# Designing a nanobody against a Halomonas S1 peptidase

The starting design was a 118-residue nanobody (VHH) that sat against its target, peptidase S1 from Halomonas, using both its framework and its CDR loops. Structures and binding effects were all computational predictions, with no experimental measurements behind them.

Target sequence, possibly a single domain of the protein: MVAIQGKQGRHAWMGALVGAGLMLVGVSGAQANDLNWQATPTYGSVSLSSGFMPDPHQVSLSAGGSTQVTSSLGSGCAGYVHGGAPDVDLYYDAGSLPLHIYVESQTDTTLVINAPDGRWYCNDDAIGLDPMVSFPKAQSGMYNIWVGVWGSSDLRSATLNFTEITPR

Starting nanobody: EVQLQASGGGLVQPGGSLRLSCAASGITTPLKFPSWYRQAPGKQREVVATIILNGRTIYQDSVEGRFTISRDMAKNTVYLQMNSLKPEDTAVYFCNALDSDSSSEGYWGQGTQVTVSS

Computed backbone of the complex, before any changes:
Amino acid sequence: MVAIQGKQGRHAWMGALVGAGLMLVGVSGAQANDLNWQATPTYGSVSLSSGFMPDPHQVSLSAGGSTQVTSSLGSGCAGYVHGGAPDVDLYYDAGSLPLHIYVESQTDTTLVINAPDGRWYCNDDAIGLDPMVSFPKAQSGMYNIWVGVWGSSDLRSATLNFTEITPR
Amino acid sequence: EVQLQASGGGLVQPGGSLRLSCAASGITTPLKFPSWYRQAPGKQREVVATIILNGRTIYQDSVEGRFTISRDMAKNTVYLQMNSLKPEDTAVYFCNALDSDSSSEGYWGQGTQVTVSS
């Protein structure tokens, strides 16, 4: 095992939470969905710079999970995801090209993205039942990505795609 | 075990300055995308500054000209110099970076509180 990871914002966060936790509190707001953007992504991190090859860059994964995402998180947000961690984190060095992120699956999937600015971007149903989110003026930084399943908490095979070429 | 340790937060008056440090330990390869993020209570987290792959620095519009991200490769430390601080800069600040080895693992430091108030 084993999975030792030196990853851990968690340990550091325990200490900080004690100090910063005193400042908490509780502002109600956009906390309806419990998506942990700081956890280690289940399918790893991807580092891409504008002009990347191959394009699309693809990640195979199982979409879905037990956390229901609703429109309280953001416009178009839906589906069941694994809320305990992102599926993929993208670290992107943007240029002048748009960035498109889309999912291909035999099943109705959904796409939920937290961009570097902290805003949530969700699918608008651009390619049939395959969700897509487009960033015409993409920011450089970290994007946290969840791929969900619409209508059930079942897990389904999917391919996550990153492209700077408008999909057809 | 890889750890990022952020420090340097505190209480400061408007117009003041602070310097945040993020020291990395347990890592033998250079960090990629060393970044500072912040989150104020009830708000979404947001990127503040990033050093991207070619060494260029990128800043959020609201801090450009006031904040400077830098790194010391020998000490494996990333800094955020914050000048001309404003009340809206009040937040918990977090450092983040990606390991440059083939595992491509991302790491977060513990948060450090910055409070700007008179």

Numbering runs sequentially along each chain, without an antibody numbering scheme. In the binder's framework, Tyr37 hydrogen-bonded to the backbone of target Met142, Arg45 to target Asn114 and Asn144, and Val47 to the backbone of target Pro116. Binder Trp108 rested on target Trp37, Gln38 and Met142. The CDRs gathered around the target strand carrying Tyr91, Tyr92 and Asp93.

Each step changed the working design, meaning the best one so far, and was compared with it.

## Step 1: L98R

Binder Leu98, in CDR3, packed against target Tyr91. With arginine there, predicted binding was greatly reduced, and the change was dropped.

The variant had no reliable pose. Leucine offers a compact hydrophobic surface to a tyrosine ring, and a longer, charged side chain probably fitted that spot poorly.

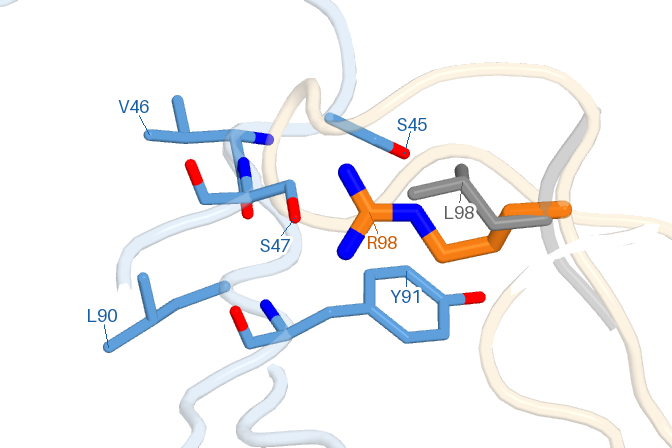
L98R laid onto the earlier pose near target Ser45, Leu90 and Tyr91, with the old side chain in gray, the new one in orange and target residues in blue. These views use one predicted model apiece and draw its polar contacts as dashes; the discussion ignores those that don't recur across predictions.

## Step 2: I58S/D99G/S104L

Binder Ile58 (CDR2) and Asp99 (CDR3) had no lasting target contacts, while the backbone of Ser104 (CDR3) hydrogen-bonded to target Ser45. Predicted binding improved, and this became the working design.

The pose shifted, bringing binder Glu46 against target Asp117. Ser58 grazed target Ser140, Gly99 stayed clear of the target, and Leu104 only brushed Ser45. These slight contacts did not explain the gain, and no single change could be credited.

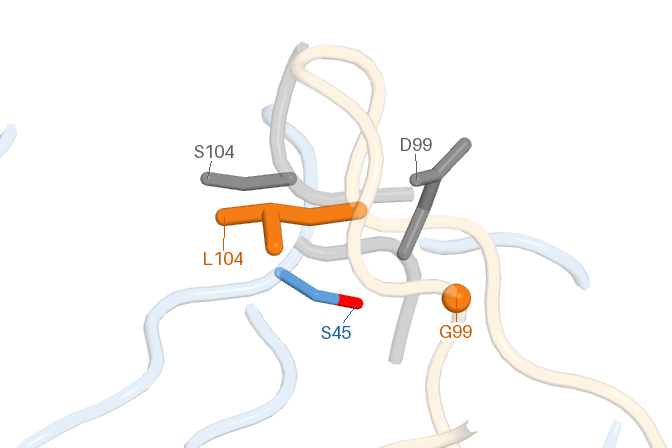
S104L and D99G, shown with target Ser45.

## Step 3: F33W/T50H/L98Y

In CDR1, binder Phe33 lay on target Tyr91, Tyr92 and Asp93. Binder Thr50 (CDR2) grazed target Ser140, and Leu98 packed on Tyr91. The combination sharply reduced predicted binding and was discarded.

No dependable pose emerged. All three replacements were larger, so crowding around the target strand was a plausible cause.

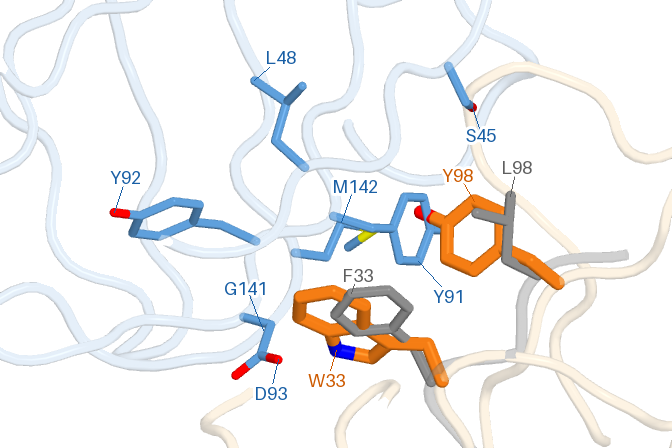
F33W and L98Y laid onto the earlier pose, with target Tyr91, Tyr92, Asp93 and Met142.

## Step 4: G106K

Binder Gly106, in CDR3, made only glancing contact with target Tyr91. Predicted binding was reduced, so glycine stayed for now.

Lys106 formed a salt bridge with target Asp89, packed on Asp89 and Tyr91, and hydrogen-bonded to the backbone of target Trp37 and Ala39. The pose also moved: binder Tyr37 gained packing on target Met142, but binder Arg45 lost a backbone hydrogen bond with target Gly118. In this background, the rearrangement may have cost more than the lysine supplied.

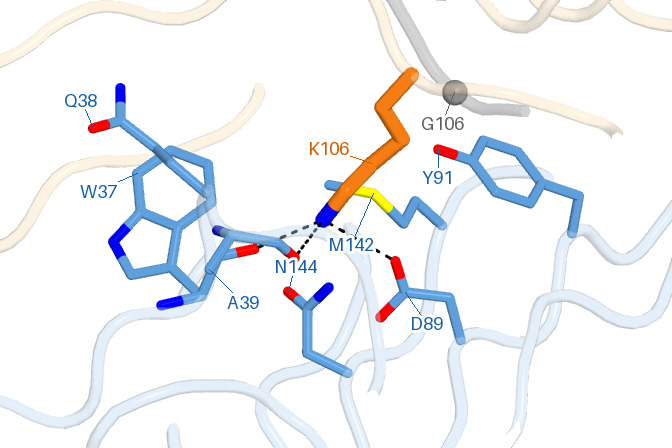
G106K among target Trp37, Ala39, Asp89 and Tyr91.

## Step 5: F33Y/E105G/G106W

Binder Phe33 covered target Tyr91 through Asp93, Glu105 (CDR3) had no steady partner, and Gly106 skimmed Tyr91. A large reduction in predicted binding followed, and the working design was kept.

The complex could not be placed with confidence. The added hydroxyl at 33 or the bulky indole at 106 might have been hard to accommodate, but their effects were not separated.

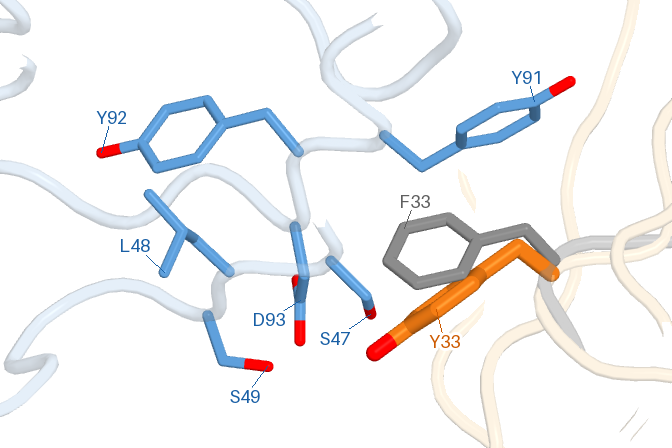
F33Y laid onto the earlier pose beside target Ser47, Tyr91, Tyr92 and Asp93.

## Step 6: F33T/S58L/G106V

Alongside binder Phe33 on the target's Tyr91 strand, this step changed two light contacts: Ser58 at target Ser140 and Gly106 at Tyr91. Predicted binding was strongly reduced, and none of the changes was kept.

The pose was uncertain. Threonine cannot cover the area of a phenyl ring, which may have mattered, as may the restriction valine places on a former glycine backbone.

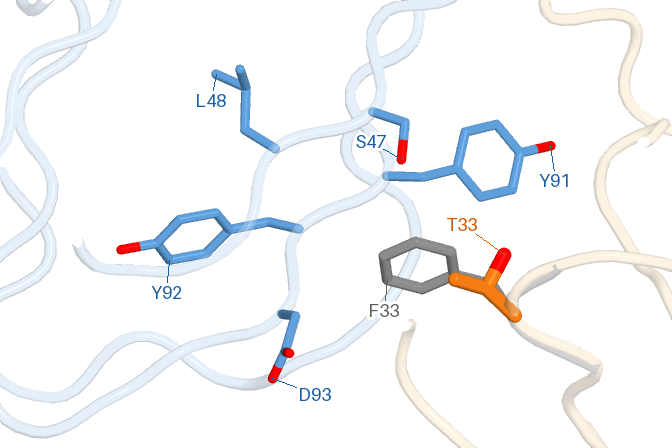
F33T laid onto the earlier pose near target Tyr91, Tyr92 and Asp93.

## Step 7: S58E/N96A/L104V

All three binder residues touched lightly: Ser58 on target Ser140, Asn96 (CDR3) on target Tyr91 and Met142, and Leu104 on target Ser45. The set was rejected after predicted binding was heavily reduced.

No trustworthy pose remained, and the sparse earlier contacts did not explain so large an effect. Asn96 or Leu104 may have helped shape CDR3.

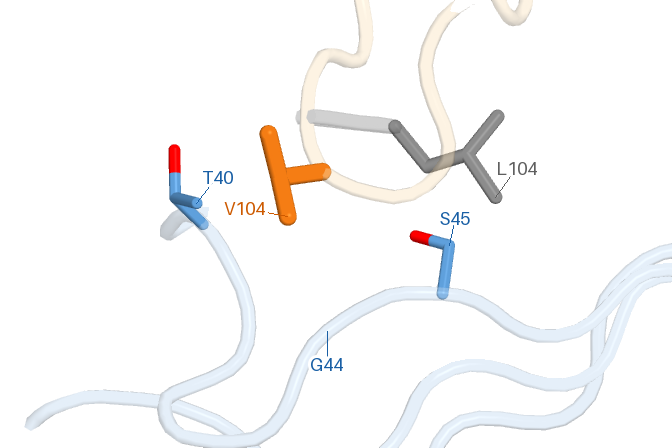
L104V with target Thr40, Gly44 and Ser45.

## Step 8: F33N/L104F/G106E

Binder Phe33 packed along target Tyr91 to Asp93, while Leu104 and Gly106 brushed target Ser45 and Tyr91, respectively. Together the changes greatly reduced predicted binding, so they were set aside.

The variant lacked a convincing pose. Asparagine gave up the aromatic surface at 33, and glutamate at 106 could have been repelled by target Asp89, which lysine had reached from that position.

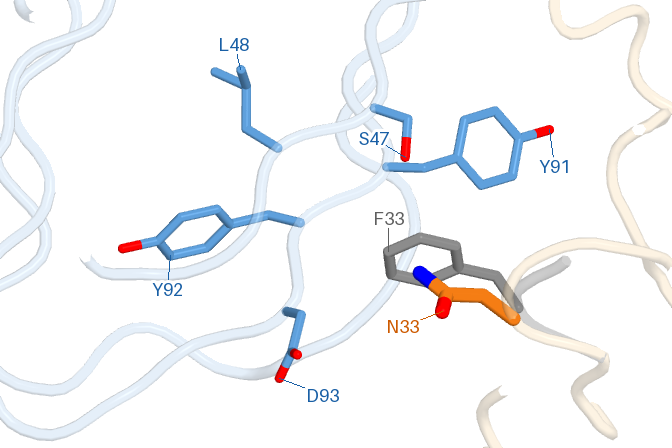
F33N laid onto the earlier pose, with target Tyr91, Tyr92 and Asp93.

## Step 9: F33K/T50I/L98V

Binder Phe33 and Leu98 both leaned on target Tyr91, and Thr50 just reached target Ser140. Predicted binding came out much reduced, leaving the working design as it was.

Its placement on the target was unresolved. Lysine might in principle pair with target Asp93, but losing the ring while shortening residue 98 probably weakened the packing around Tyr91.

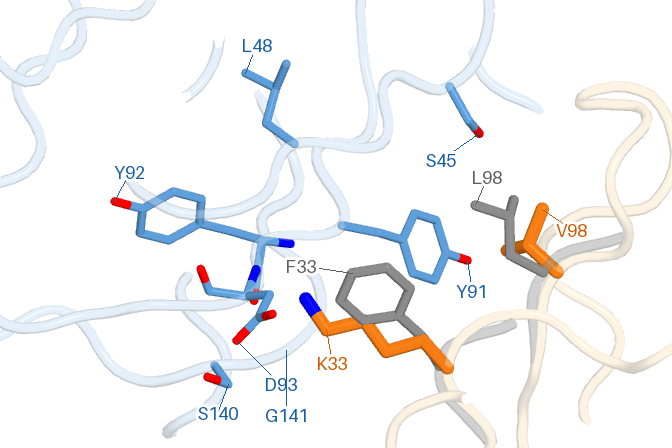
F33K and L98V laid onto the earlier pose near target Tyr91, Asp93 and Ser140.

## Step 10: F33Y/I52V/L98I

These chemically conservative changes involved binder Phe33 on target Tyr91 through Asp93, Ile52 (CDR2) on Asp93, and Leu98 on Tyr91. Predicted binding was sharply reduced, and the variant was dropped.

No credible pose was found. That such similar side chains had this effect suggested a patch sensitive to exact shape, though the responsible change was not identified.

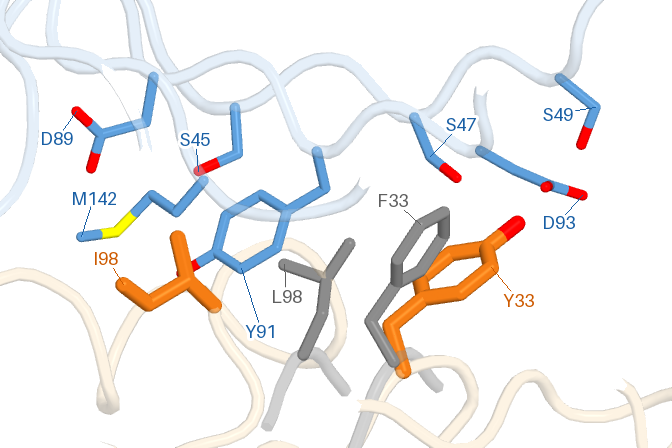
F33Y and L98I laid onto the earlier pose around target Tyr91, Asp93 and Met142.

## Step 11: R56F

Binder Arg56, in CDR2, formed a salt bridge with target Asp93. Phenylalanine greatly reduced predicted binding and was not retained.

Phe56 found no stable contact, and in the shifted pose binder Glu46 no longer packed on target Asp117. A phenyl ring has no conventional hydrogen-bond donor, so the likely problem was depriving the Asp93 carboxylate of a polar partner.

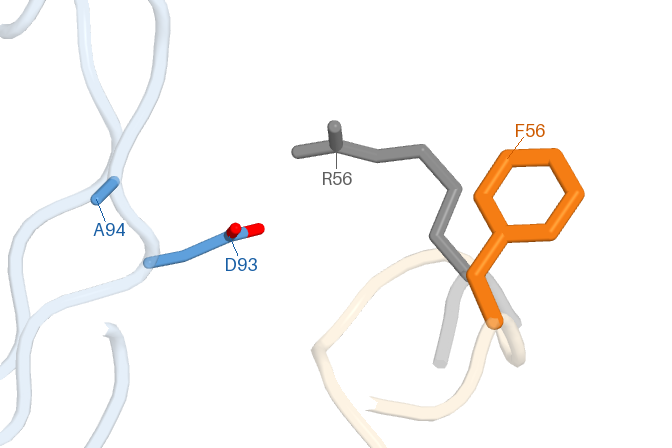
R56F beside target Asp93 and Ala94.

## Step 12: E105N

Binder Glu105 sat in CDR3 without a persistent target contact. Predicted binding was essentially unchanged, and glutamate was kept.

Asn105 had no steady partner either. Removing the charge presumably mattered little because neither side chain engaged the target.

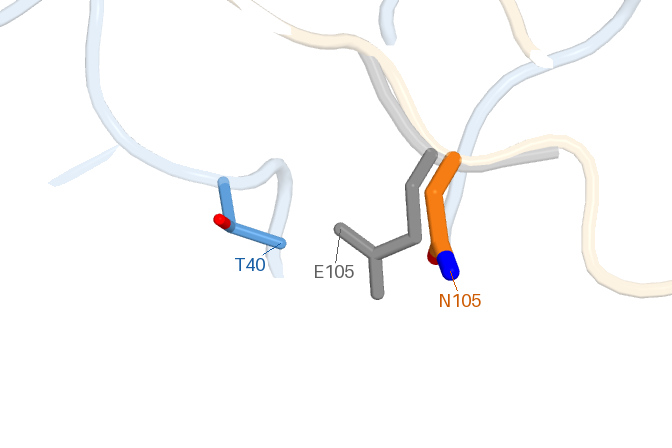
E105N, shown with target Thr40.

## Step 13: I52T

Binder Ile52 packed against target Asp93. Threonine greatly improved predicted binding and entered the working design.

Thr52 still packed on Asp93, but the pose adjusted: binder Phe33 gained packing on target Ser140 and Gly141, and binder Thr50 settled against Ser140. Threonine keeps isoleucine's branching while being smaller and polar. It probably made a better neighbor for the carboxylate and let the surrounding residues sit closer.

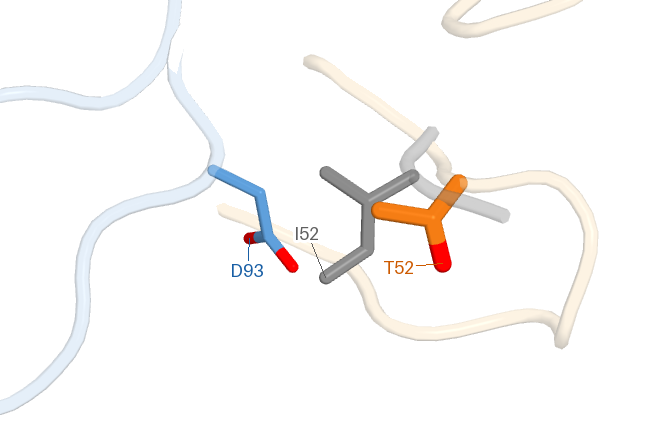
I52T next to target Asp93.

## Step 14: R56M/N96H/G106Y

Binder Arg56 now held both its salt bridge with target Asp93 and a hydrogen bond to the target Ala94 backbone. Binder Asn96 grazed target Tyr91 and Met142, and Gly106 grazed Tyr91. Predicted binding was strongly reduced, so the set was abandoned.

There was no reliable pose to inspect. Methionine could not replace arginine's polar bonds, and two added rings near Tyr91 may have caused crowding.

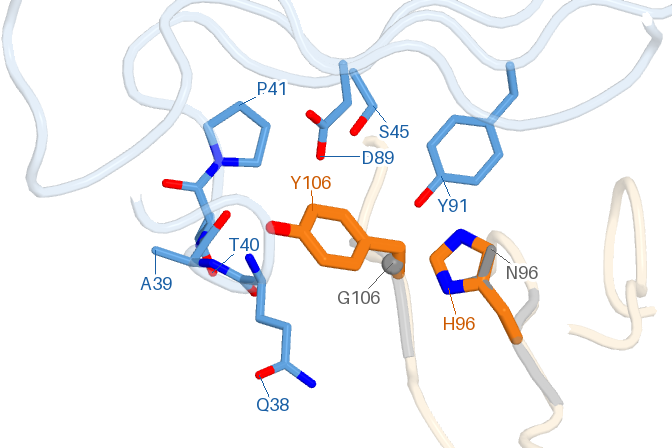
G106Y and N96H laid onto the earlier pose near target Ala39, Asp89 and Tyr91.

## Step 15: P34T/R56S/G106K

Binder Pro34 (CDR1) had no steady target contact, Arg56 bonded to target Asp93 and Ala94, and Gly106 skimmed target Tyr91. This combination improved predicted binding and was carried forward.

Thr34 remained out of steady contact, while Ser56 hydrogen-bonded to Asp93, suggesting that a neutral donor could serve there. Lys106 again made a salt bridge with target Asp89 and hydrogen bonds to the backbone of target Trp37 and Ala39, and now packed on target Gln38. As the pose shifted, binder Trp108 gained packing and a backbone hydrogen bond at Gln38, while Phe33 lost its packing on target Ser140.

G106K alone had reduced predicted binding in step 4. Its accompanying changes, or the earlier I52T, may have helped accommodate it, but the gain could not be assigned to one residue.

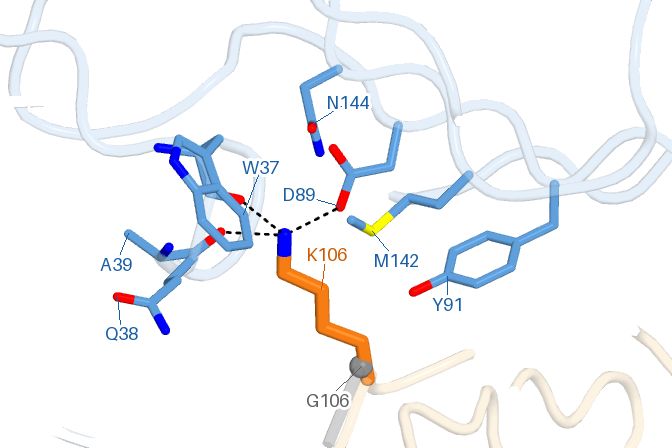
G106K with the old binder laid onto the new pose, among target Trp37, Gln38, Ala39 and Asp89.

## Step 16: T52P/S56I/A97L

Binder Thr52 packed on target Asp93, Ser56 hydrogen-bonded to it, and Ala97 (CDR3) lightly touched target Tyr91. The changes produced a large reduction in predicted binding and were discarded.

The pose could not be established. Both hydroxyl groups near Asp93 were gone, a plausible cause, although proline could also have distorted CDR2.

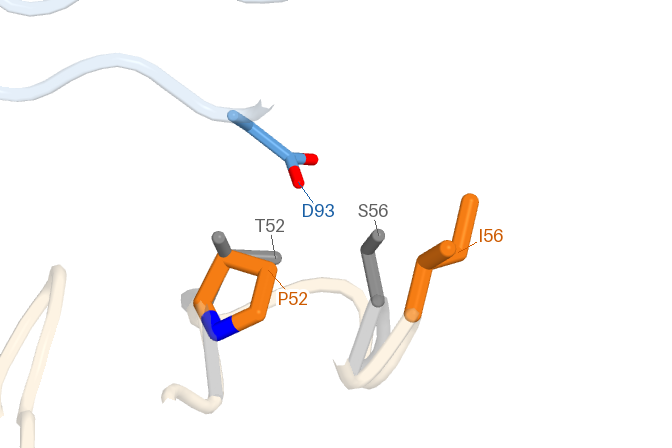
T52P and S56I laid onto the earlier pose beside target Asp93.

## The best design and what the target favors

The design from step 15 was the best overall, with a confidently modelled interface and greatly improved predicted binding over the start. It carried P34T/I52T/R56S/I58S/D99G/S104L/G106K.

Final nanobody: EVQLQASGGGLVQPGGSLRLSCAASGITTPLKFTSWYRQAPGKQREVVATITLNGSTSYQDSVEGRFTISRDMAKNTVYLQMNSLKPEDTAVYFCNALGSDSSLEKYWGQGTQVTVSS

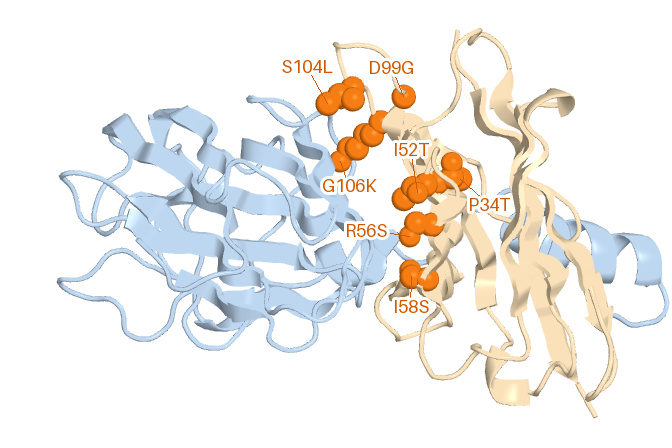
The whole final complex, with the target in pale blue, the binder in pale orange and side chains that differ from the start as orange spheres.

The predictions favored keeping binder Phe33 and Leu98 as aromatic and aliphatic partners for target Tyr91, to which binder Asn96 also hydrogen-bonded in the final model. Every variant altering 33 or 98 had much reduced predicted binding, although Phe33 was never changed alone. Binder Tyr37, Arg45, Val47 and Trp108 supplied the framework contacts around target Trp37, Pro116, Met142 and Asn144, and were never varied.

Beside target Asp93, the models favored polar side chains: threonine at binder 52, the clearest single gain, and a hydrogen-bond donor such as serine or arginine at 56. Lysine at binder 106 complemented target Asp89, but appeared in an improved design only alongside other changes. Binder 105 accepted either glutamate or asparagine.

The predictions argued against arginine at 98, hydrophobic side chains at 56 and, less certainly, extra rings crowded around target Tyr91.